# Substitutions in a minibinder against an XkdN-like protein

The target is an XkdN-like protein from Apilactobacillus.

Target sequence: MAEEQLNTNDEQQEELSTEPVSLDLFLKDNVDTQLDKKAIKIKGIKAPFVIQTISSKRFKEIQNDATTTSFNRKTGMKSQSVNQSKLTDLMMIEGIIQPDLNNAQLQESWGRVADPIGLLQDMVVRSGDYANLGTEITNLSGISTNDASEVDQVKK

Starting binder sequence: SDSDDDDETAEAISLAFFLFRINLYKALDGEGAREAVETAVKALRDVGFSPSEIAENGEDFIAELDDKFDDKKDELRRLIEEALS

Predicted starting complex, target first:
């Protein structure tokens, strides 16, 4: 019964006032910055996966971790290359908090060592379910791909 | 180059890479594979990748796939080519 309310998104988009309010409402102590969580059922696994929002700060850190910077000594120009596989892996690992993919005993039961992505791919047998976890993480994080109408708006 | 515009572009490209690979992974399941591949290709196209660049990224994904997907690689390659045509 208590869990029914944890996964309810605020679907109500009321018009917000543009009238000024006190700056005090934005002080750190008056703002809730906890990350959202959502339970996802995976076929064949009795307990739900729990995903969390990837914060803007964590997304930037993951992007930086997955990016290799090189420097051309002759031109002075920097070059950056994103390791897409690493980016994907880091985002999945960050976004899944249950099960704890970094738990060594869990990995060992699946024959894995220091391989949270291998563990995830072993546990989530259907690639469609794996992909659904990924898209749900981006949706929960407010990083959506559903802005397909922007070109139509310009054409009016 | 202007750093603020570059940062936003790099973030958009990073998200596009994530969505590209996730949707190609979805396509391996078989159900809805054509639509998943079209979504993957669209993610990179929307951030300015050319068809040849998208094809190269598709081959990188395929080359990294676990051997258990060997019987899926030719179909995935074909669907990517179809989505780019």
């Amino acid at each position: 019964m208590a869990e029914e309310q944890l996964n309810t998104n605020d679907e109500q988009q009321e018009e917000l006032s543009t009238e000024p309010v006190s700056l005090d409402l934005f002080l750190k102590d008056n703002v809730d910055t906890q990350l959202d969580k959502k339970a996802i059922k995976i076929k064949g696994i009795k307990a739900p996966f729990v995903i969390q929002t990837i914060s803007s700060k964590r997304f930037k850190e993951i992007q930086n971790d997955a990016t290799t910077t090189s420097f051309n000594r002759k031109t002075g120009m920097k070059s950056q290359s994103v390791n897409q596989s690493k980016l994907t892996d880091l985002m999945m690992i960050e976004g899944i908090i249950q099960p704890d993919l970094n738990n060594a005993q869990l990995q060992e039961s699946w024959g894995r060592v220091a391989d949270p992505i291998g563990l995830l791919q072993d546990m989530v047998v259907r690639s469609g379910d794996y992909a659904n976890l990924g898209t749900e993480i981006t949706n929960l994080s407010g990083i959506s791909t559903n802005d397909a109408s922007e070109v139509d708006q310009v054409k009016k | 180059s202007d750093s603020d515009d570059d940062d936003e572009t790099a973030e958009a490209i990073s998200l596009a890479f994530f969505l590209f690979r996730i949707n190609l992974y979805k396509a391996l399941d078989g159900e809805g594979a054509r639509e998943a591949v079209e979504t993957a290709v669209k993610a990179l196209r929307d951030v300015g990748f050319s068809p040849s660049e998208i094809a190269e990224n598709g081959e990188d994904f395929i080359a990294e796939l676990d051997d258990k997907f060997d019987d899926k690689k030719d179909e995935l390659r074909r669907l990517i080519e179809e989505a780019l045509s």

Every structure and binding effect described here is computed, not measured.

## Round 1: L15I

L15I, in the binder's first helix, is predicted to be neutral. Leucine rests against target I143, and isoleucine keeps that contact while also reaching target F59. This hydrophobic patch seems to accept either isomer, and the starting design remains the parent sequence.

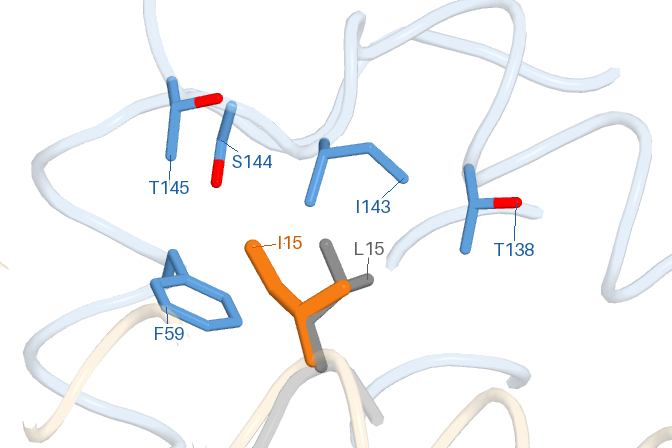
L15I near target F59, T138 and I143, with the old side chain gray, the new one orange and target residues blue. The close-ups each come from a single predicted structure, whose polar contacts are dashed; some don't hold up in repeat predictions, and the text doesn't count them.

## Round 2: K68R+F69Y

With K68R+F69Y, in a binder loop, the modelled interface improves. K68 only grazes target Q121, whereas arginine hydrogen-bonds to its backbone. F69 has no lasting contact with the target, but tyrosine settles against target S127. Elsewhere, binder V47 gains target V151, and binder I22 loses target T88.

Both new side chains reach farther and end in polar groups, which plausibly suits this polar site, though their contributions cannot be separated. Both enter the parent sequence.

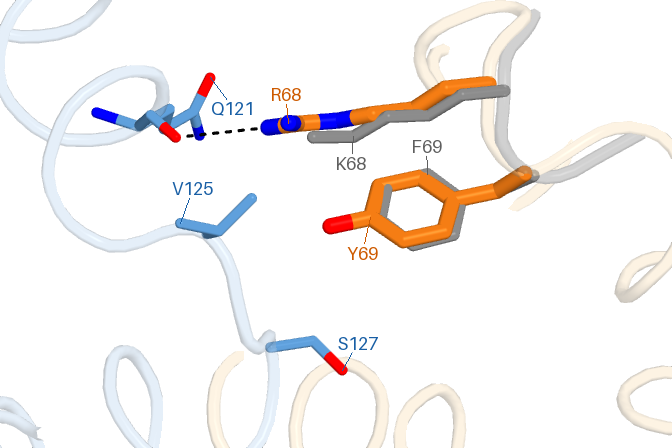
K68R+F69Y with target Q121, V125 and S127.

## Round 3: D7I+N57H

Predicted affinity decreases with D7I+N57H, and the pair is dropped. D7, in the first helix, forms a salt bridge with target K60, which isoleucine merely brushes. In the third helix, histidine preserves the hydrogen bond that N57 makes to target Q84. The missing charge pair is the likelier cause, but neither substitution is tested alone, and binder V47 also loses target V151.

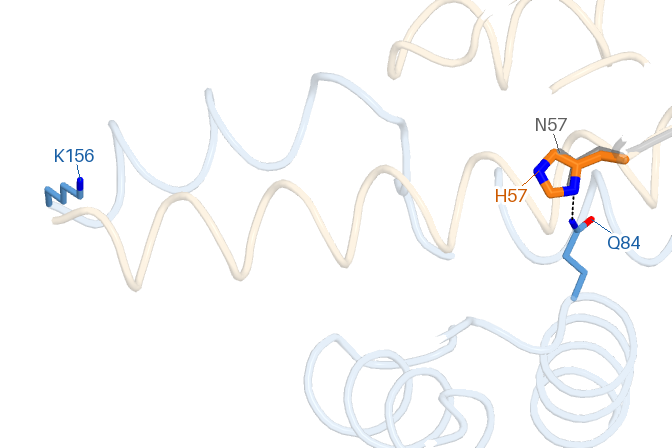
N57H with target Q84 and K156.

## Round 4: Y25Q+D29L

Y25Q+D29L gives a far poorer predicted binder and is discarded. In the parent sequence, both first-helix residues make backbone hydrogen bonds with target S127. Y25 also lies against target Y130, while D29 meets target G128 and forms a salt bridge with target R126.

The variant cannot be placed reliably on the target, so its contacts are unknown. Removing the ring and the charge together probably dismantles an anchor.

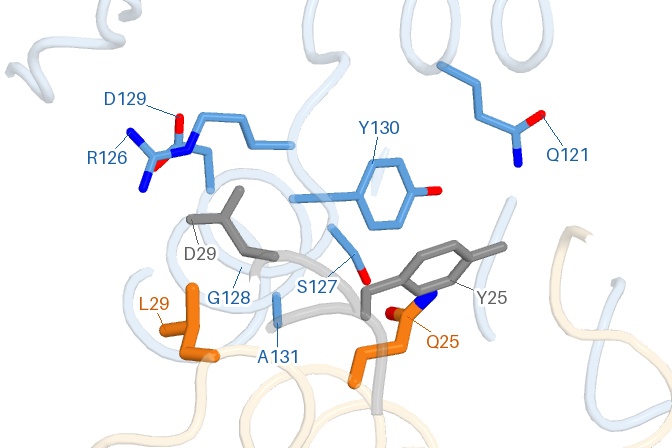
Y25Q+D29L with target R126, S127, G128 and Y130.

## Round 5: I22M+G48E

I22M+G48E leaves predicted binding essentially unchanged, so the parent sequence stands. In the first helix, I22 contacts target A131 and G134, while methionine contacts target Y130 and G134. The loop residue G48 skims target K155, yet glutamate finds no stable partner despite its complementary charge. Binder K26 and V47 lose target A131 and V151, respectively. The substitutions could each be neutral, or they could cancel.

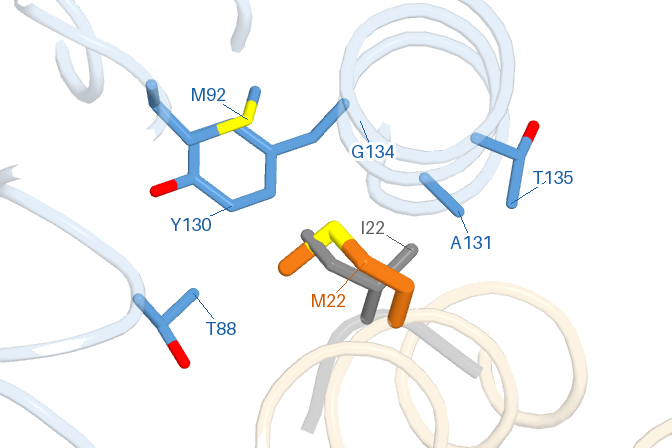
I22M with target M92, Y130, A131 and G134.

## Round 6: A12S+K26D

The modelled interface deteriorates sharply with A12S+K26D, both in the first helix, and neither is kept. Binder position 12 has no persistent target contact as alanine or serine, and position 26 touches target A131 as either lysine or aspartate. The only loss is between binder V47 and target V151, so the contacts do not explain an effect this large. Charge reversal or a less stable helix might contribute.

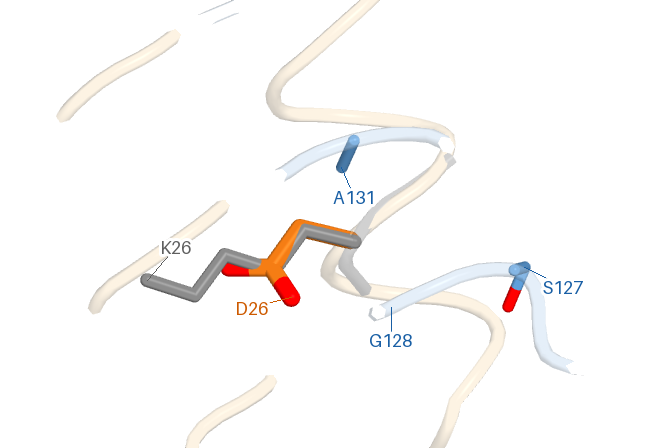
K26D with target S127, G128 and A131.

## Round 7: I22A+D60L

I22A+D60L is predicted to be strongly deleterious and is set aside. Binder I22 covers target A131 and G134, whereas D60, in the third helix, does not consistently touch the target. No dependable binding geometry emerges for the variant.

Alanine is probably too short to fill the space over such small target residues. Replacing the charged D60 with leucine could also disturb the binder itself.

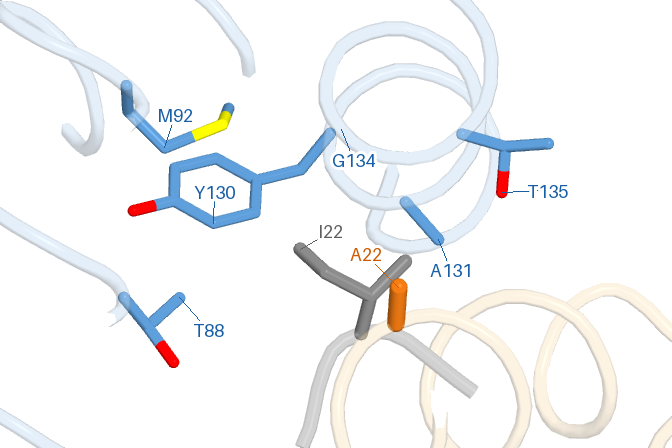
I22A with target M92, A131 and G134.

## Round 8: L28F

Predicted binding is weaker with L28F, so the parent sequence keeps its leucine. L28, late in the first helix, sits at the fringe of target S127, and phenylalanine presses against it. The binder shifts: its D29 trades a backbone hydrogen bond with target S127 for a bond to the backbone of target G128, and its V47 loses target V151. The bulkier ring appears to make its contact at the expense of the surrounding fit.

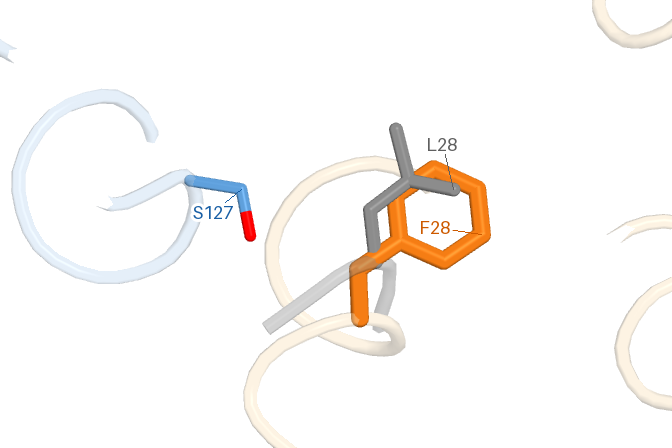
L28F beside target S127.

## Round 9: I22M

With I22M alone, predicted affinity increases. Methionine retains isoleucine's contacts with target A131 and G134 and adds target Y130. Binder Y25 now nestles against target S127, although binder K26 loses target A131.

A longer, flexible side chain seems to follow this surface more closely. The comparison with round 5 suggests that G48E masked the benefit there. I22M joins the parent sequence.

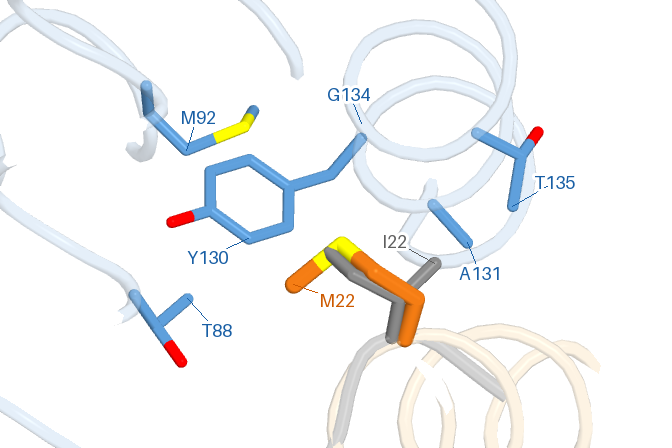
I22M with target T88, M92, Y130, A131 and G134.

## Round 10: R21Y+A43H

R21Y+A43H makes a better predicted binder, and both substitutions are carried forward. R21, in the first helix, lies along target Q84 and S85, and tyrosine extends that coverage to target T88. Position 43, in the second helix, has no regular target partner before or after.

Binder S14 gains a hydrogen bond to target Q84 as binder N57 loses its own. Binder M22 reaches target M92, and binder F17 leaves target V82. The ring's broad face against the target helix is a plausible explanation, but a contribution from A43H cannot be excluded.

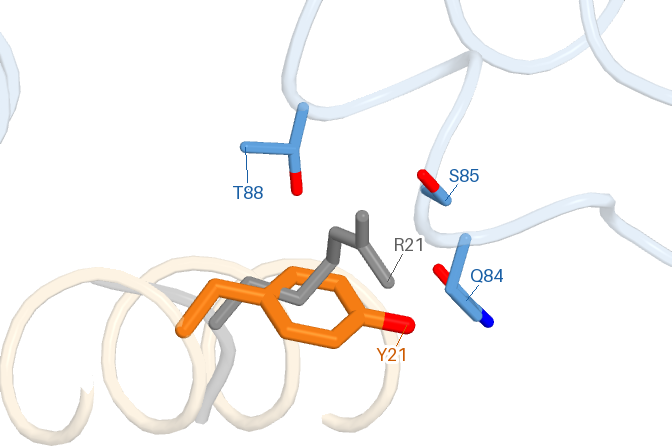
R21Y with target Q84, S85 and T88.

## Round 11: Y21N+E38P

Y21N+E38P weakens predicted binding and is not adopted. Asparagine hydrogen-bonds to target T88 but gives up tyrosine's packing across target Q84, S85 and T88. The binder repositions, gaining contacts with target Q63, V82 and Q84, while its S14 loses the hydrogen bond to target Q84 and its M22 loses target Y130.

A hydrogen bond may be poor compensation for the ring. However, proline could also distort the second helix, even though position 38 makes no sustained target contact in either design.

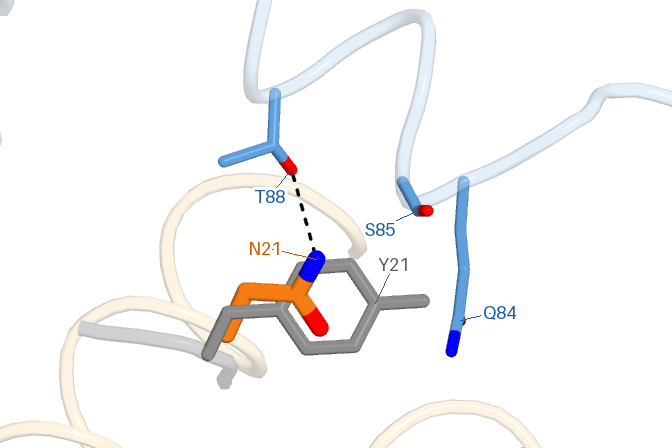
Y21N with target Q84, S85 and T88.

## Round 12: L19V

Predicted affinity holds level with L19V, and the parent sequence is unchanged. In the first helix, L19 only just reaches target T138, while valine sits against target T145. Binder L15 meanwhile exchanges target T138 and S144 for F59. As in round 1, this region seems to allow alternative aliphatic packing.

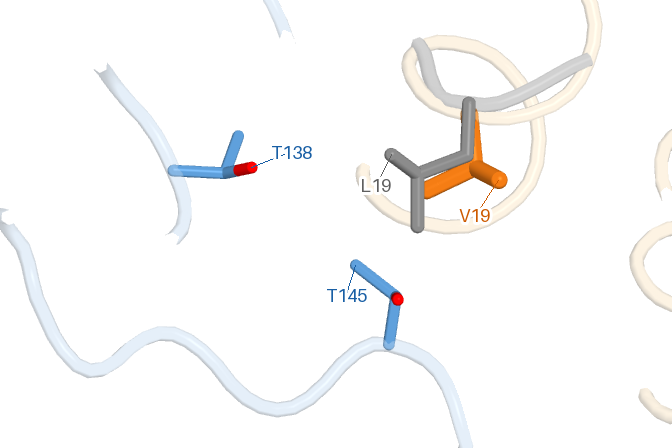
L19V with target T138 and T145.

## Round 13: F17G+A63R

F17G+A63R is predicted to be neutral and is not retained. The F17 ring, in the first helix, leans on target Q84, which glycine scarcely touches. Position 63, in the third helix, engages the target steadily as neither alanine nor arginine. Binder S14 loses its hydrogen bond to target Q84 but packs against target Q63, and binder M22 loses target M92 and Y130. The contacts do not explain why these losses cost so little.

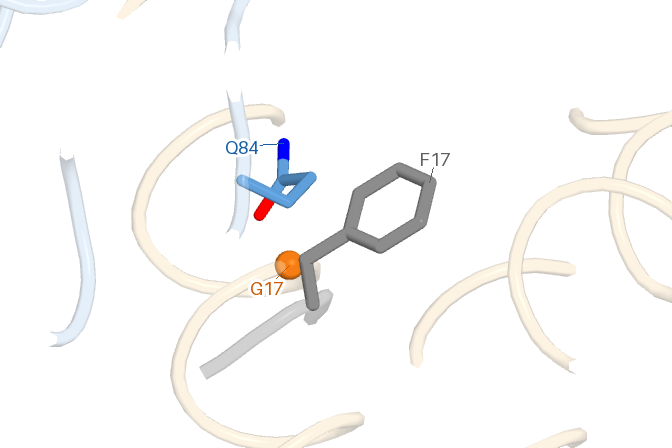
F17G beside target Q84.

## Round 14: F17G

F17G by itself also makes no appreciable difference to predicted binding, and F17 stays. Contact with target Q84 again fades, binder S14 rearranges as before, and binder M22 loses target Y130 but keeps M92. The ring therefore looks dispensable, with no need for compensation from A63R.

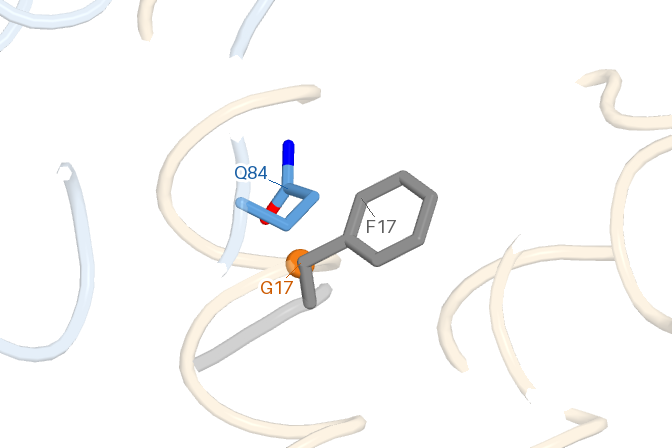
The single substitution F17G with target Q84.

## Round 15: Y25G+L28Y

Predicted binding is far weaker with Y25G+L28Y, which is rejected. In the parent sequence, Y25 hydrogen-bonds to target Q121, makes a backbone hydrogen bond with target S127, and fits against target S127 and Y130. Binder L28 has only marginal contact with S127.

The variant's placement is too uncertain to assign contacts. Glycine removes the ring and may loosen the helix, while tyrosine at 28 may crowd the site as phenylalanine seemed to. Together with round 4, this points to Y25 as an anchor, though neither round isolates it.

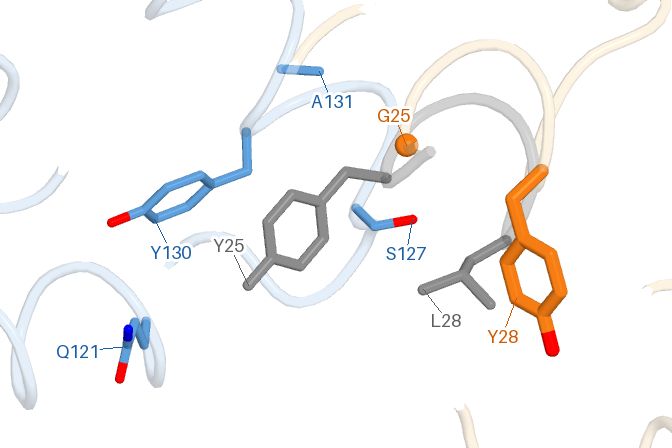
Y25G+L28Y with target Q121, S127, Y130 and A131.

## The final design and what the target favors

The best design carries R21Y+I22M+A43H+K68R+F69Y and is a far better predicted binder than the starting design, with a confidently modelled interface.

Final binder sequence: SDSDDDDETAEAISLAFFLFYMNLYKALDGEGAREAVETAVKHLRDVGFSPSEIAENGEDFIAELDDRYDDKKDELRRLIEEALS

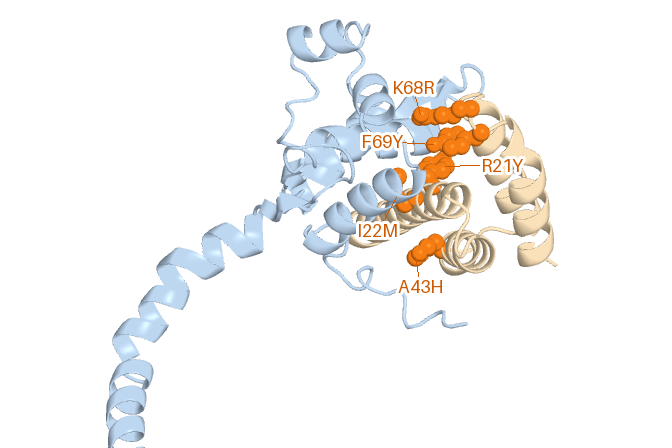
The final complex, with the target pale blue, the binder pale orange and side chains that differ from the start as orange spheres.

The predictions favor an interface carried by the binder's first helix. At its hydrophobic center, F18, which is never varied, contacts target T88, M91, M92, G134 and T138. Beside it, they favor a flexible methionine at 22 over target Y130, A131 and G134, and probably a tyrosine at 21 across target Q84, S85 and T88.

Polar contacts flank this center. At one end, the acidic binder D7 pairs with target K60, and binder S14 hydrogen-bonds to target Q63 and Q84. At the other, the aromatic Y25 and acidic D29 hold the target segment from R126 to Y130, with binder R68 and Y69 reaching target Q121 and S127.

Binder positions 15 and 19 tolerate the aliphatic alternatives tried, and 17 can do without its ring. The predictions disfavor aromatic bulk at 28. On the less certain evidence of paired substitutions, they also argue against losing the acids at 7 and 29 or the rings at 21 and 25, shrinking 22, placing an acid at 26 or 48, and putting proline in the second helix.